# Replacements in a minibinder against a bacterial endonuclease

The target was a DNA/RNA non-specific endonuclease from Gammaproteobacteria, possibly a single domain of the full protein.

Target sequence: MRELAKQADVSVVHVVTGPLFERHIATLPEDATVEIPSGYWKVLFTGTAPSKSEGNYAAFIMDQNTPRSANFCDYQVTVEAIEHKTKPVLTLWSALPEAVASEVKTTKGSLAQRLGCR

Starting binder, 85 residues: GIKLKFEHAGFDFDEGFKELPEKLQKRVLKFKKEFDIDYNSPLNVDKITIYYMFAGSLVKAYRKGVDNISEKDLEFLLKQMKKFQ

This is the structural model for those sequences.
Amino acid sequence: MRELAKQADVSVVHVVTGPLFERHIATLPEDATVEIPSGYWKVLFTGTAPSKSEGNYAAFIMDQNTPRSANFCDYQVTVEAIEHKTKPVLTLWSALPEAVASEVKTTKGSLAQRLGCR
Amino acid sequence: GIKLKFEHAGFDFDEGFKELPEKLQKRVLKFKKEFDIDYNSPLNVDKITIYYMFAGSLVKAYRKGVDNISEKDLEFLLKQMKKFQ
């Protein structure tokens, strides 16, 4: 179904997310090996793959203490920033050629503007 | 319109969910309903992420051999996830 949808008049936003443990919040009361995340990250792209020329990607880090009134646009980061914070270290977009991955991971892109950011 | 194709890094939600006992599966689905998840809006990306973190934490505990995730742990986890709203 989704493969057929790429030929329709529908825009698809690919979203990858995961938890962050940048600071200690707590563990479960009866299982100290399960940590509560302090935040999370999200990486978005459109089309078939992120590219610098298209600018079709964006990445964000949110924290448990991020105010409800906060504008997510103020929390934009690079994908490289996310990769340096994950435990264990995560490599996103591992199928991209290394040169392309380096370009898109070190820049913020312009997808956030299409999602309502300035 | 915009559609979301959603993935949680390092966590296969469908496989993890199936591993949970029925009691925990019902709790995950109840949280999904309470959180009003709509996969067709980019405004819901944060809600979907929090939902996956809730489910993922339960699966992690279960895989570590916590045979009966206590109601205390479950309620604590729920409270912590709701703080991200």

The site included a target strand running through Val13, Val15 and Thr17, which paired with the binder's first strand. The binder's third helix lay against target Tyr40 and Lys42, and its fourth helix met the target loops carrying Leu28, Ile36 and Gln64. All structures and outcomes here were computed predictions, not laboratory measurements.

Each variant was built from the working design, meaning the best one so far, and compared with it.

## E7L and T49Y

Binder Glu7 made backbone hydrogen bonds with target Val15 and Thr17, while Thr49, in the third helix, rested against target Thr17 and Tyr40. With both replaced, the modelled interaction became far weaker, and the starting design was kept.

The binder could no longer be placed reliably. Tyrosine may have been too large for the space threonine filled, though the two replacements were not tested separately.

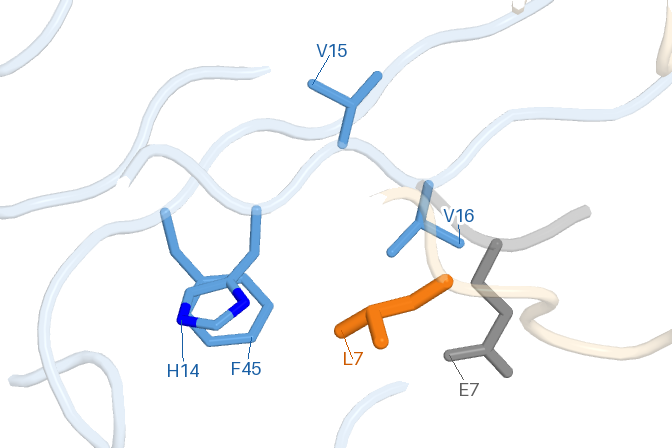
E7L is shown with the old side chain in gray, the new one in orange, and target His14, Val15, Val16 and Phe45 in blue. Dashes in these pictures mark polar contacts in a single prediction; only those that persist from model to model count as bonds in the text.

## E7M and K83M

Methionine replaced both the strand-pairing Glu7 and Lys83, a fourth-helix residue that touched target Gln64. This variant scored below the working design and was dropped.

Met7 kept its backbone bond to target Val15 but lost the one to Thr17, and Met83 only grazed target Gln64 and Arg68. Binder Leu4, His8 and Asp46 also lost packing, which suggested a loosening beyond the replaced positions.

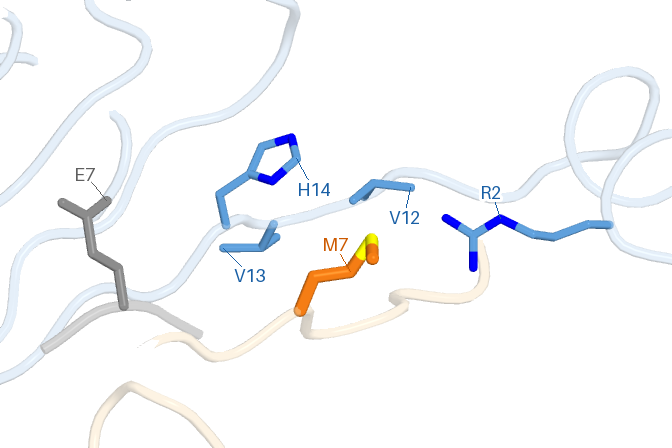
E7M is shown near target Arg2, Val12, Val13 and His14, with the old binder laid onto the new pose.

## K3Y and F76S

The backbone of binder Lys3 paired with target Ser11 and Val13. Phe76, in the fourth helix, sat among target Ala26, Leu28, Pro29 and Ile36. Replacing the two was expected to hurt, and neither change was kept.

The binder shifted, with Tyr3 bonded only to Ser11 and Ser76 scarcely reaching Leu28. Binder Phe11 and Leu43 found new contacts, but Lys5 and Phe6 lost some along the target strand. Serine probably could not cover the nonpolar patch as the aromatic ring had, although K3Y may have contributed.

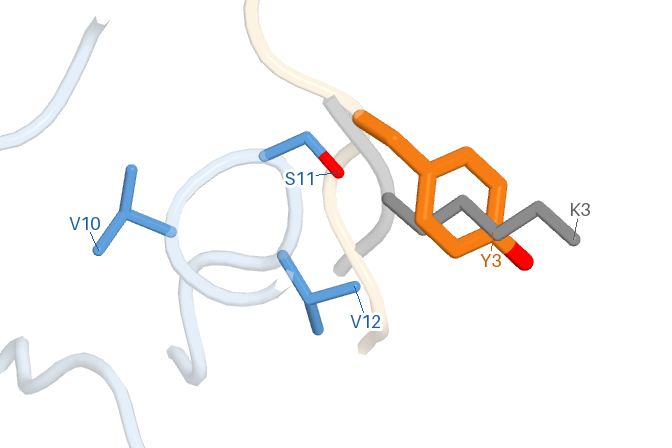
K3Y is shown beside target Val10, Ser11 and Val12.

## L77M and M81S

In the binder's fourth helix, Leu77 touched target Leu28 and Met81 touched target Pro37. The variant scored far below the working design, which stayed in place.

No dependable binding arrangement emerged. A small polar serine may have left Pro37 uncovered, and flexible methionine may have supported the helix less well than leucine.

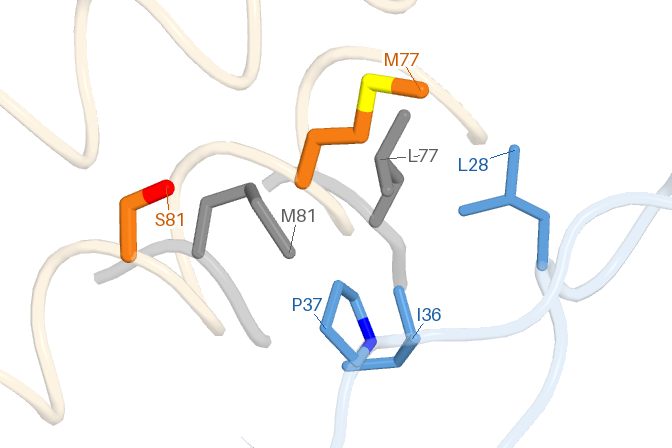
L77M and M81S are shown with target Leu28, Ile36 and Pro37.

## E7D and K83L

Binder Glu7, paired with target Val15 and Thr17, was shortened to aspartate, and Lys83, against target Gln64, became leucine. The modelled interaction was essentially unchanged, so the working design was retained.

Asp7 bonded only to Val15, while Leu83 still packed against Gln64. Contacts from binder Lys5 to target His14 and from the binder Gln80 backbone to Gln64 disappeared. Since aspartate and methionine both lost the Thr17 bond, that loss alone seemed unlikely to explain the earlier methionine result.

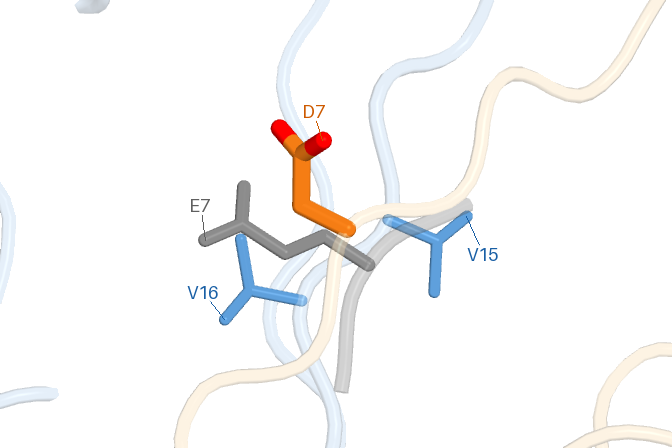
E7D is shown next to target Val15 and Val16.

## T49K and K64R

Both replacements fell in the binder's third helix, where Thr49 contacted target Thr17 and Tyr40, and Lys64 hydrogen-bonded to the backbone of target Thr33. Together they were expected to hurt greatly and were discarded.

The binder's position became uncertain. Lysine to arginine is a mild change, and both variants with a larger residue at position 49 fared badly, which suggested limited room there without proving it.

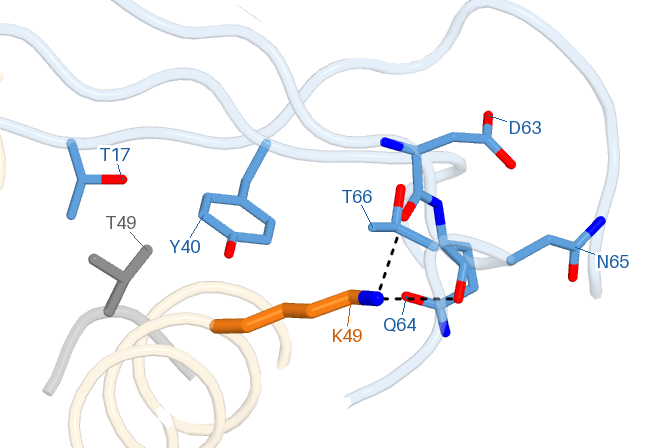
T49K is shown with target Thr17, Tyr40 and the stretch from Asp63 to Thr66.

## H8S and M53Q

His8, on the binder's first strand, lay against target Thr17 and Gly18. Met53, in the third helix, reached target Pro19, Pro37 and Tyr40. The replacements made the modelled interaction much weaker and were not carried forward.

The prediction settled on no trustworthy complex. Serine would offer less packing surface than histidine, and glutamine would put a polar amide among proline and tyrosine rings. Either could have been responsible.

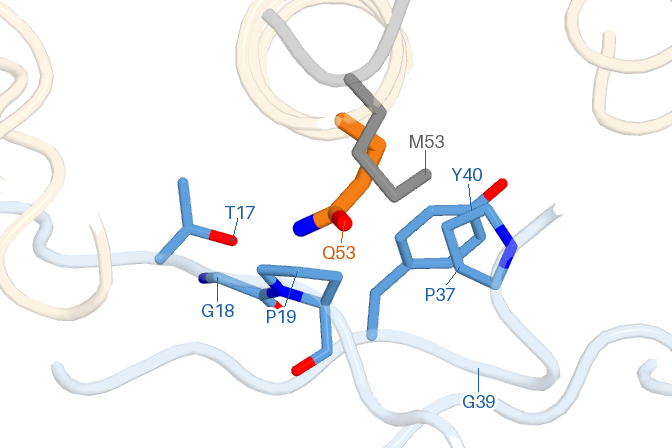
M53Q is shown among target Thr17, Pro19, Pro37 and Tyr40.

## K5L and H8F

Binder Lys5 made backbone bonds with target Val13 and Val15 and leaned on His14, while binder His8 covered target Thr17 and Gly18. With both strand positions made hydrophobic, the variant scored far below the working design and was set aside.

The binder adopted a different pose, with Leu5 just brushing target Pro19 and Phe8 just brushing target Phe21. The original polar side chains may have helped to specify how the strands lined up.

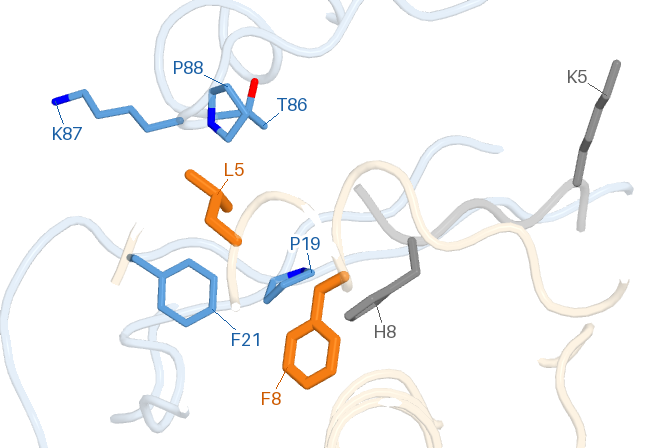
K5L and H8F are shown near target Pro19, Phe21 and Thr86 to Pro88, with the old binder laid onto the new pose.

## I2P and D12S

Ile2, in the loop before the binder's first strand, touched target Val13. Asp12, in a loop after that strand, had no lasting target contact. The modelled interaction got stronger, and this variant became the working design.

Pro2 still packed against Val13, Ser12 stayed off the interface, and binder Lys5 gained contact with target Val12. Proline restricts backbone motion and may have steadied the entry to the strand, but an indirect effect of Ser12 could not be excluded.

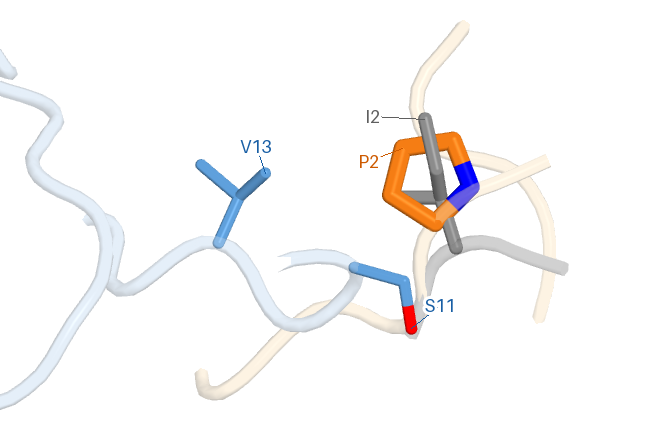
I2P is shown beside target Ser11 and Val13.

## R63K and L77Y

Binder Arg63, in the third helix, made no consistent contact with the target, whereas Leu77 touched target Leu28. This pair was expected to hurt badly and was not adopted.

Lys63 remained out of contact, and Tyr77 reached both Leu28 and Ile36 of the target. Elsewhere, binder His8 lost its hold on target Thr17, and Ala9 left target Trp41. Accommodating the larger ring may have disturbed the end of the strand.

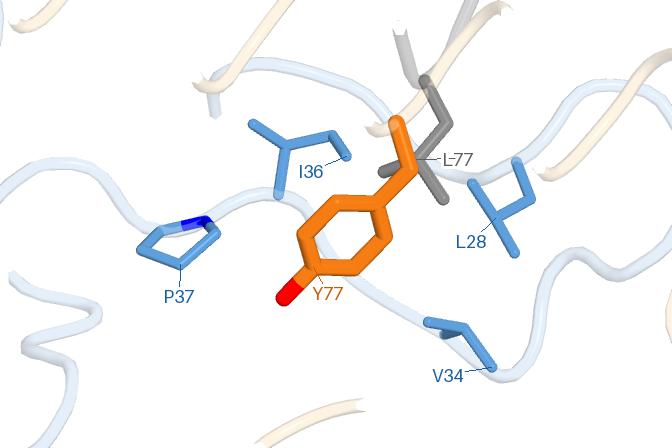
L77Y is shown with target Leu28, Val34, Ile36 and Pro37.

## D46N and S70H

Asp46, in the binder's third helix, formed a salt bridge with target Lys42 and both packed against and hydrogen-bonded to target Tyr40. Binder loop residue Ser70 hydrogen-bonded to target Glu30. The modelled interaction became far weaker, and the working design stood.

No reliable placement was found. Asparagine has nearly the shape of aspartate but lacks its charge, so losing the salt bridge was a plausible cause, as was disturbing the bond to Glu30.

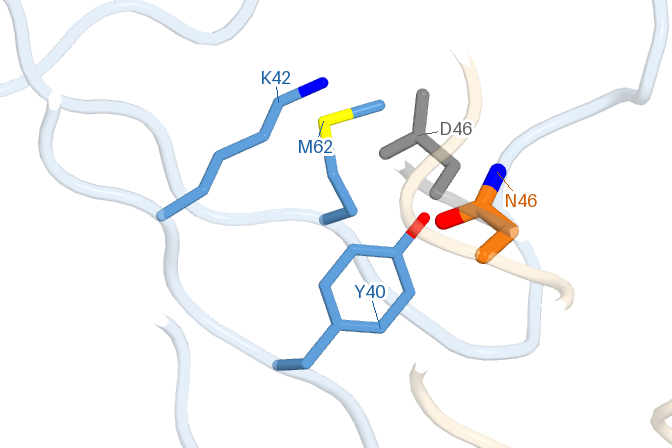
D46N is shown near target Tyr40, Lys42 and Met62, with the variant laid onto the earlier design's pose.

## P42I and V66L

Two binder loop residues were replaced: Pro42, which had no stable target contact, and Val66, which by now only skimmed target Asp31. The variant scored above the working design and took its place, retaining I2P and D12S.

Ile42 packed against target Met1, Leu4, Ala5 and Val13, while Leu66 made no persistent contact. The branched isoleucine probably buried a nonpolar patch between the target's N-terminal helix and the paired strand, although its effect was not isolated from that of V66L.

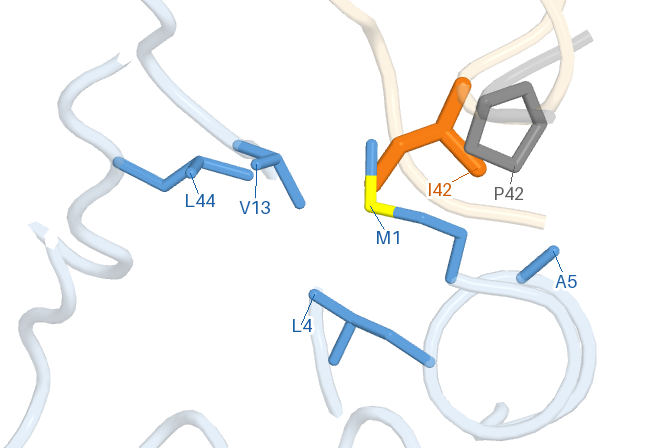
P42I is shown among target Met1, Leu4, Ala5, Val13 and Leu44.

## L43D and Q80I

Binder loop residue Leu43 lay against target Arg2. Gln80, in the fourth helix, touched target Ile36 and made a backbone hydrogen bond to target Gln64. The replacements were expected to hurt and were left out.

Asp43 made no lasting contact, despite carrying a charge opposite to that of Arg2. Ile80 kept the Ile36 packing but not the hydrogen bond, and binder Pro2 and Lys83 lost contact with target Val10 and Gln64, respectively. These scattered losses may have added up.

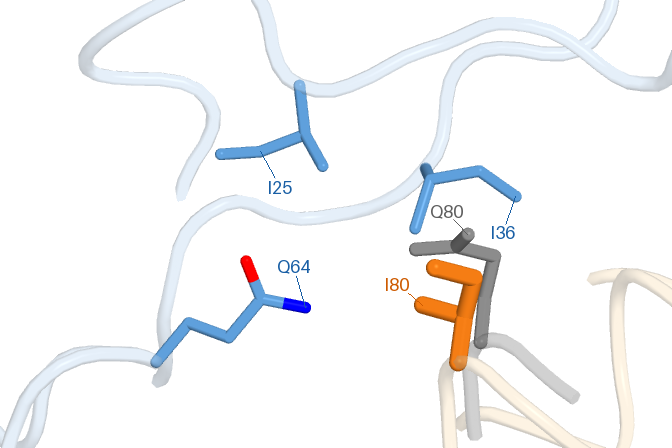
Q80I is shown with target Ile25, Ile36 and Gln64.

## A9V and L77Y

Ala9, just past the binder's first strand, made a backbone bond with target Thr17 and packed against target Trp41. Binder Leu77 now only lightly touched target Leu28 and Ile36. The variant scored far below the working design and was rejected.

Tyr77 contacted Leu28, but the strand pairing slid: Val9 now met target His14 and Val15, and binder Lys5 bonded to target Ser11. Valine may have been too bulky beside Trp41, though tyrosine at position 77 had also accompanied strand losses before.

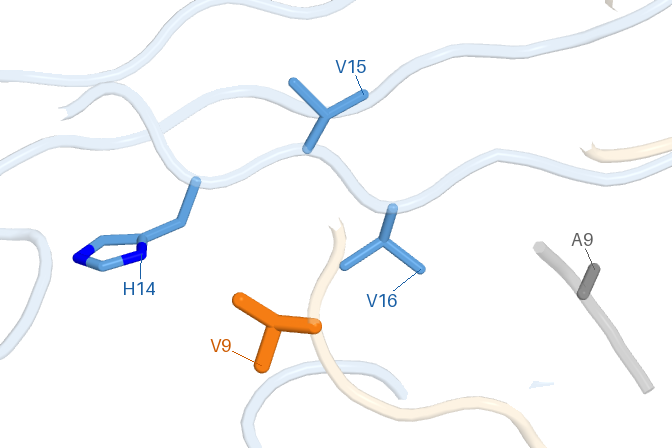
A9V is shown near target His14, Val15 and Val16, with the old binder laid onto the new pose.

## K64N and L77Y

Binder Lys64 had only glancing contact with target Asp31 and Thr33, as did Leu77 with target Leu28 and Ile36. Replacing them left the modelled interaction much weaker, so neither change was kept.

Asn64 did not engage the target, while Tyr77 packed against target Leu28, Ile36 and Pro37. The binder shifted, losing its Leu4 contact with target Val15 and its Gln80 bond to target Gln64. Tyrosine had fared badly with three different partners, suggesting that its extra local packing came at the expense of the overall fit.

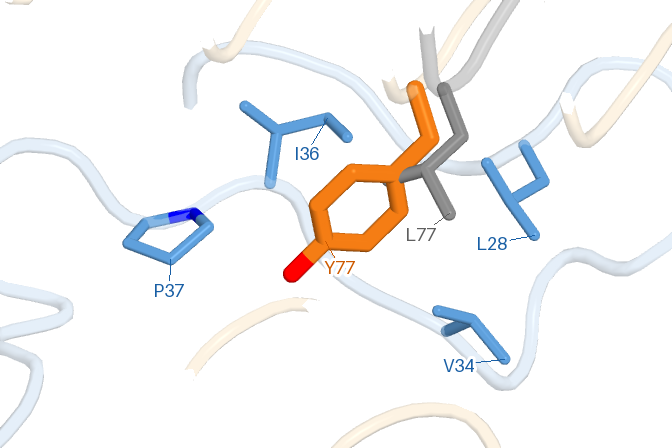
L77Y is shown beside target Leu28, Val34, Ile36 and Pro37.

## K5R and F31L

Binder Lys5 packed against target Val12 and His14 and paired with Val13 and Val15. Phe31, in the binder's second helix, had no regular target contact. This variant scored below the working design and was not taken forward.

Arg5 reproduced the lysine's contacts and Leu31 stayed off the interface, so the contacts did not explain the result. The smaller leucine might have altered packing within the binder.

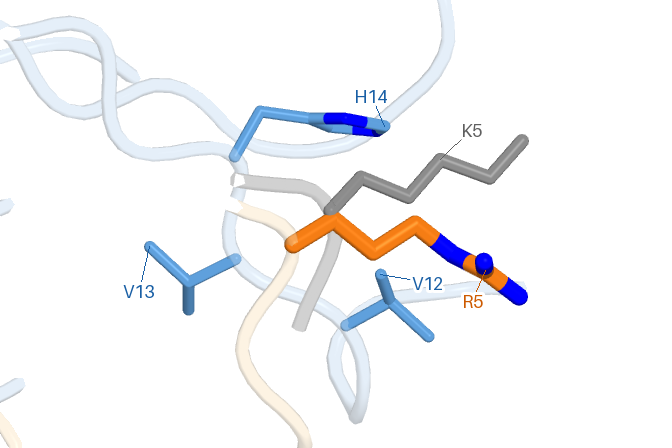
K5R is shown with target Val12, Val13 and His14.

## The design carrying I2P, D12S, P42I and V66L

The best design overall combined these four replacements. It scored far above the starting binder, and its interface was predicted with confidence.

Final sequence: GPKLKFEHAGFSFDEGFKELPEKLQKRVLKFKKEFDIDYNSILNVDKITIYYMFAGSLVKAYRKGLDNISEKDLEFLLKQMKKFQ

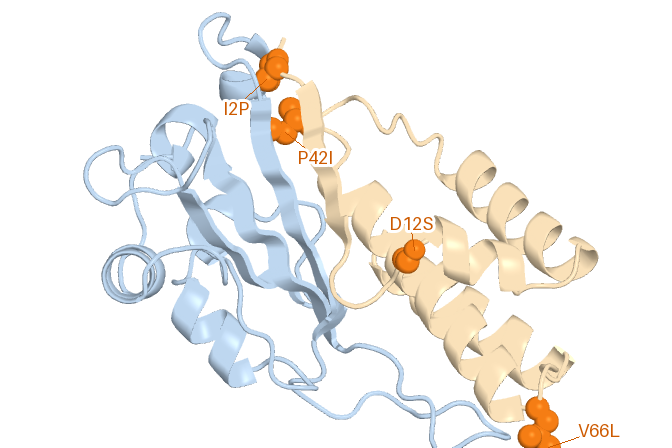
The whole final complex is shown with the target in pale blue, the binder in pale orange, and the side chains that differ from the start as orange spheres.

## What the predictions favored

The predictions favored a binder strand, from Lys3 through to Ala9, whose backbone paired with target Ser11, Val13, Val15 and Thr17. The preferred version kept lysine at position 5, histidine at 8 and a small alanine at 9. Proline at 2 and a branched hydrophobic residue at 42 extended the interface onto the target's N-terminal helix.

In the binder's helices, the favored pattern was an acidic Asp46 facing target Lys42, a compact Thr49 against target Thr17 and Tyr40, and nonpolar Met53 and Met81 around target Pro37. Aromatic Phe76 covered the target's Leu28 loop. Phe84, which was never varied, lay between target Tyr40 and Gln64.

The predictions disfavored bulk at binder positions 9 and 49, tyrosine at 77, polar replacements at 43, 53, 76 and 81, and loss of the charge at 46. Because replacements came in pairs, each preference remained an inference. Added packing was expected to help when the existing strand pairing and pose were preserved.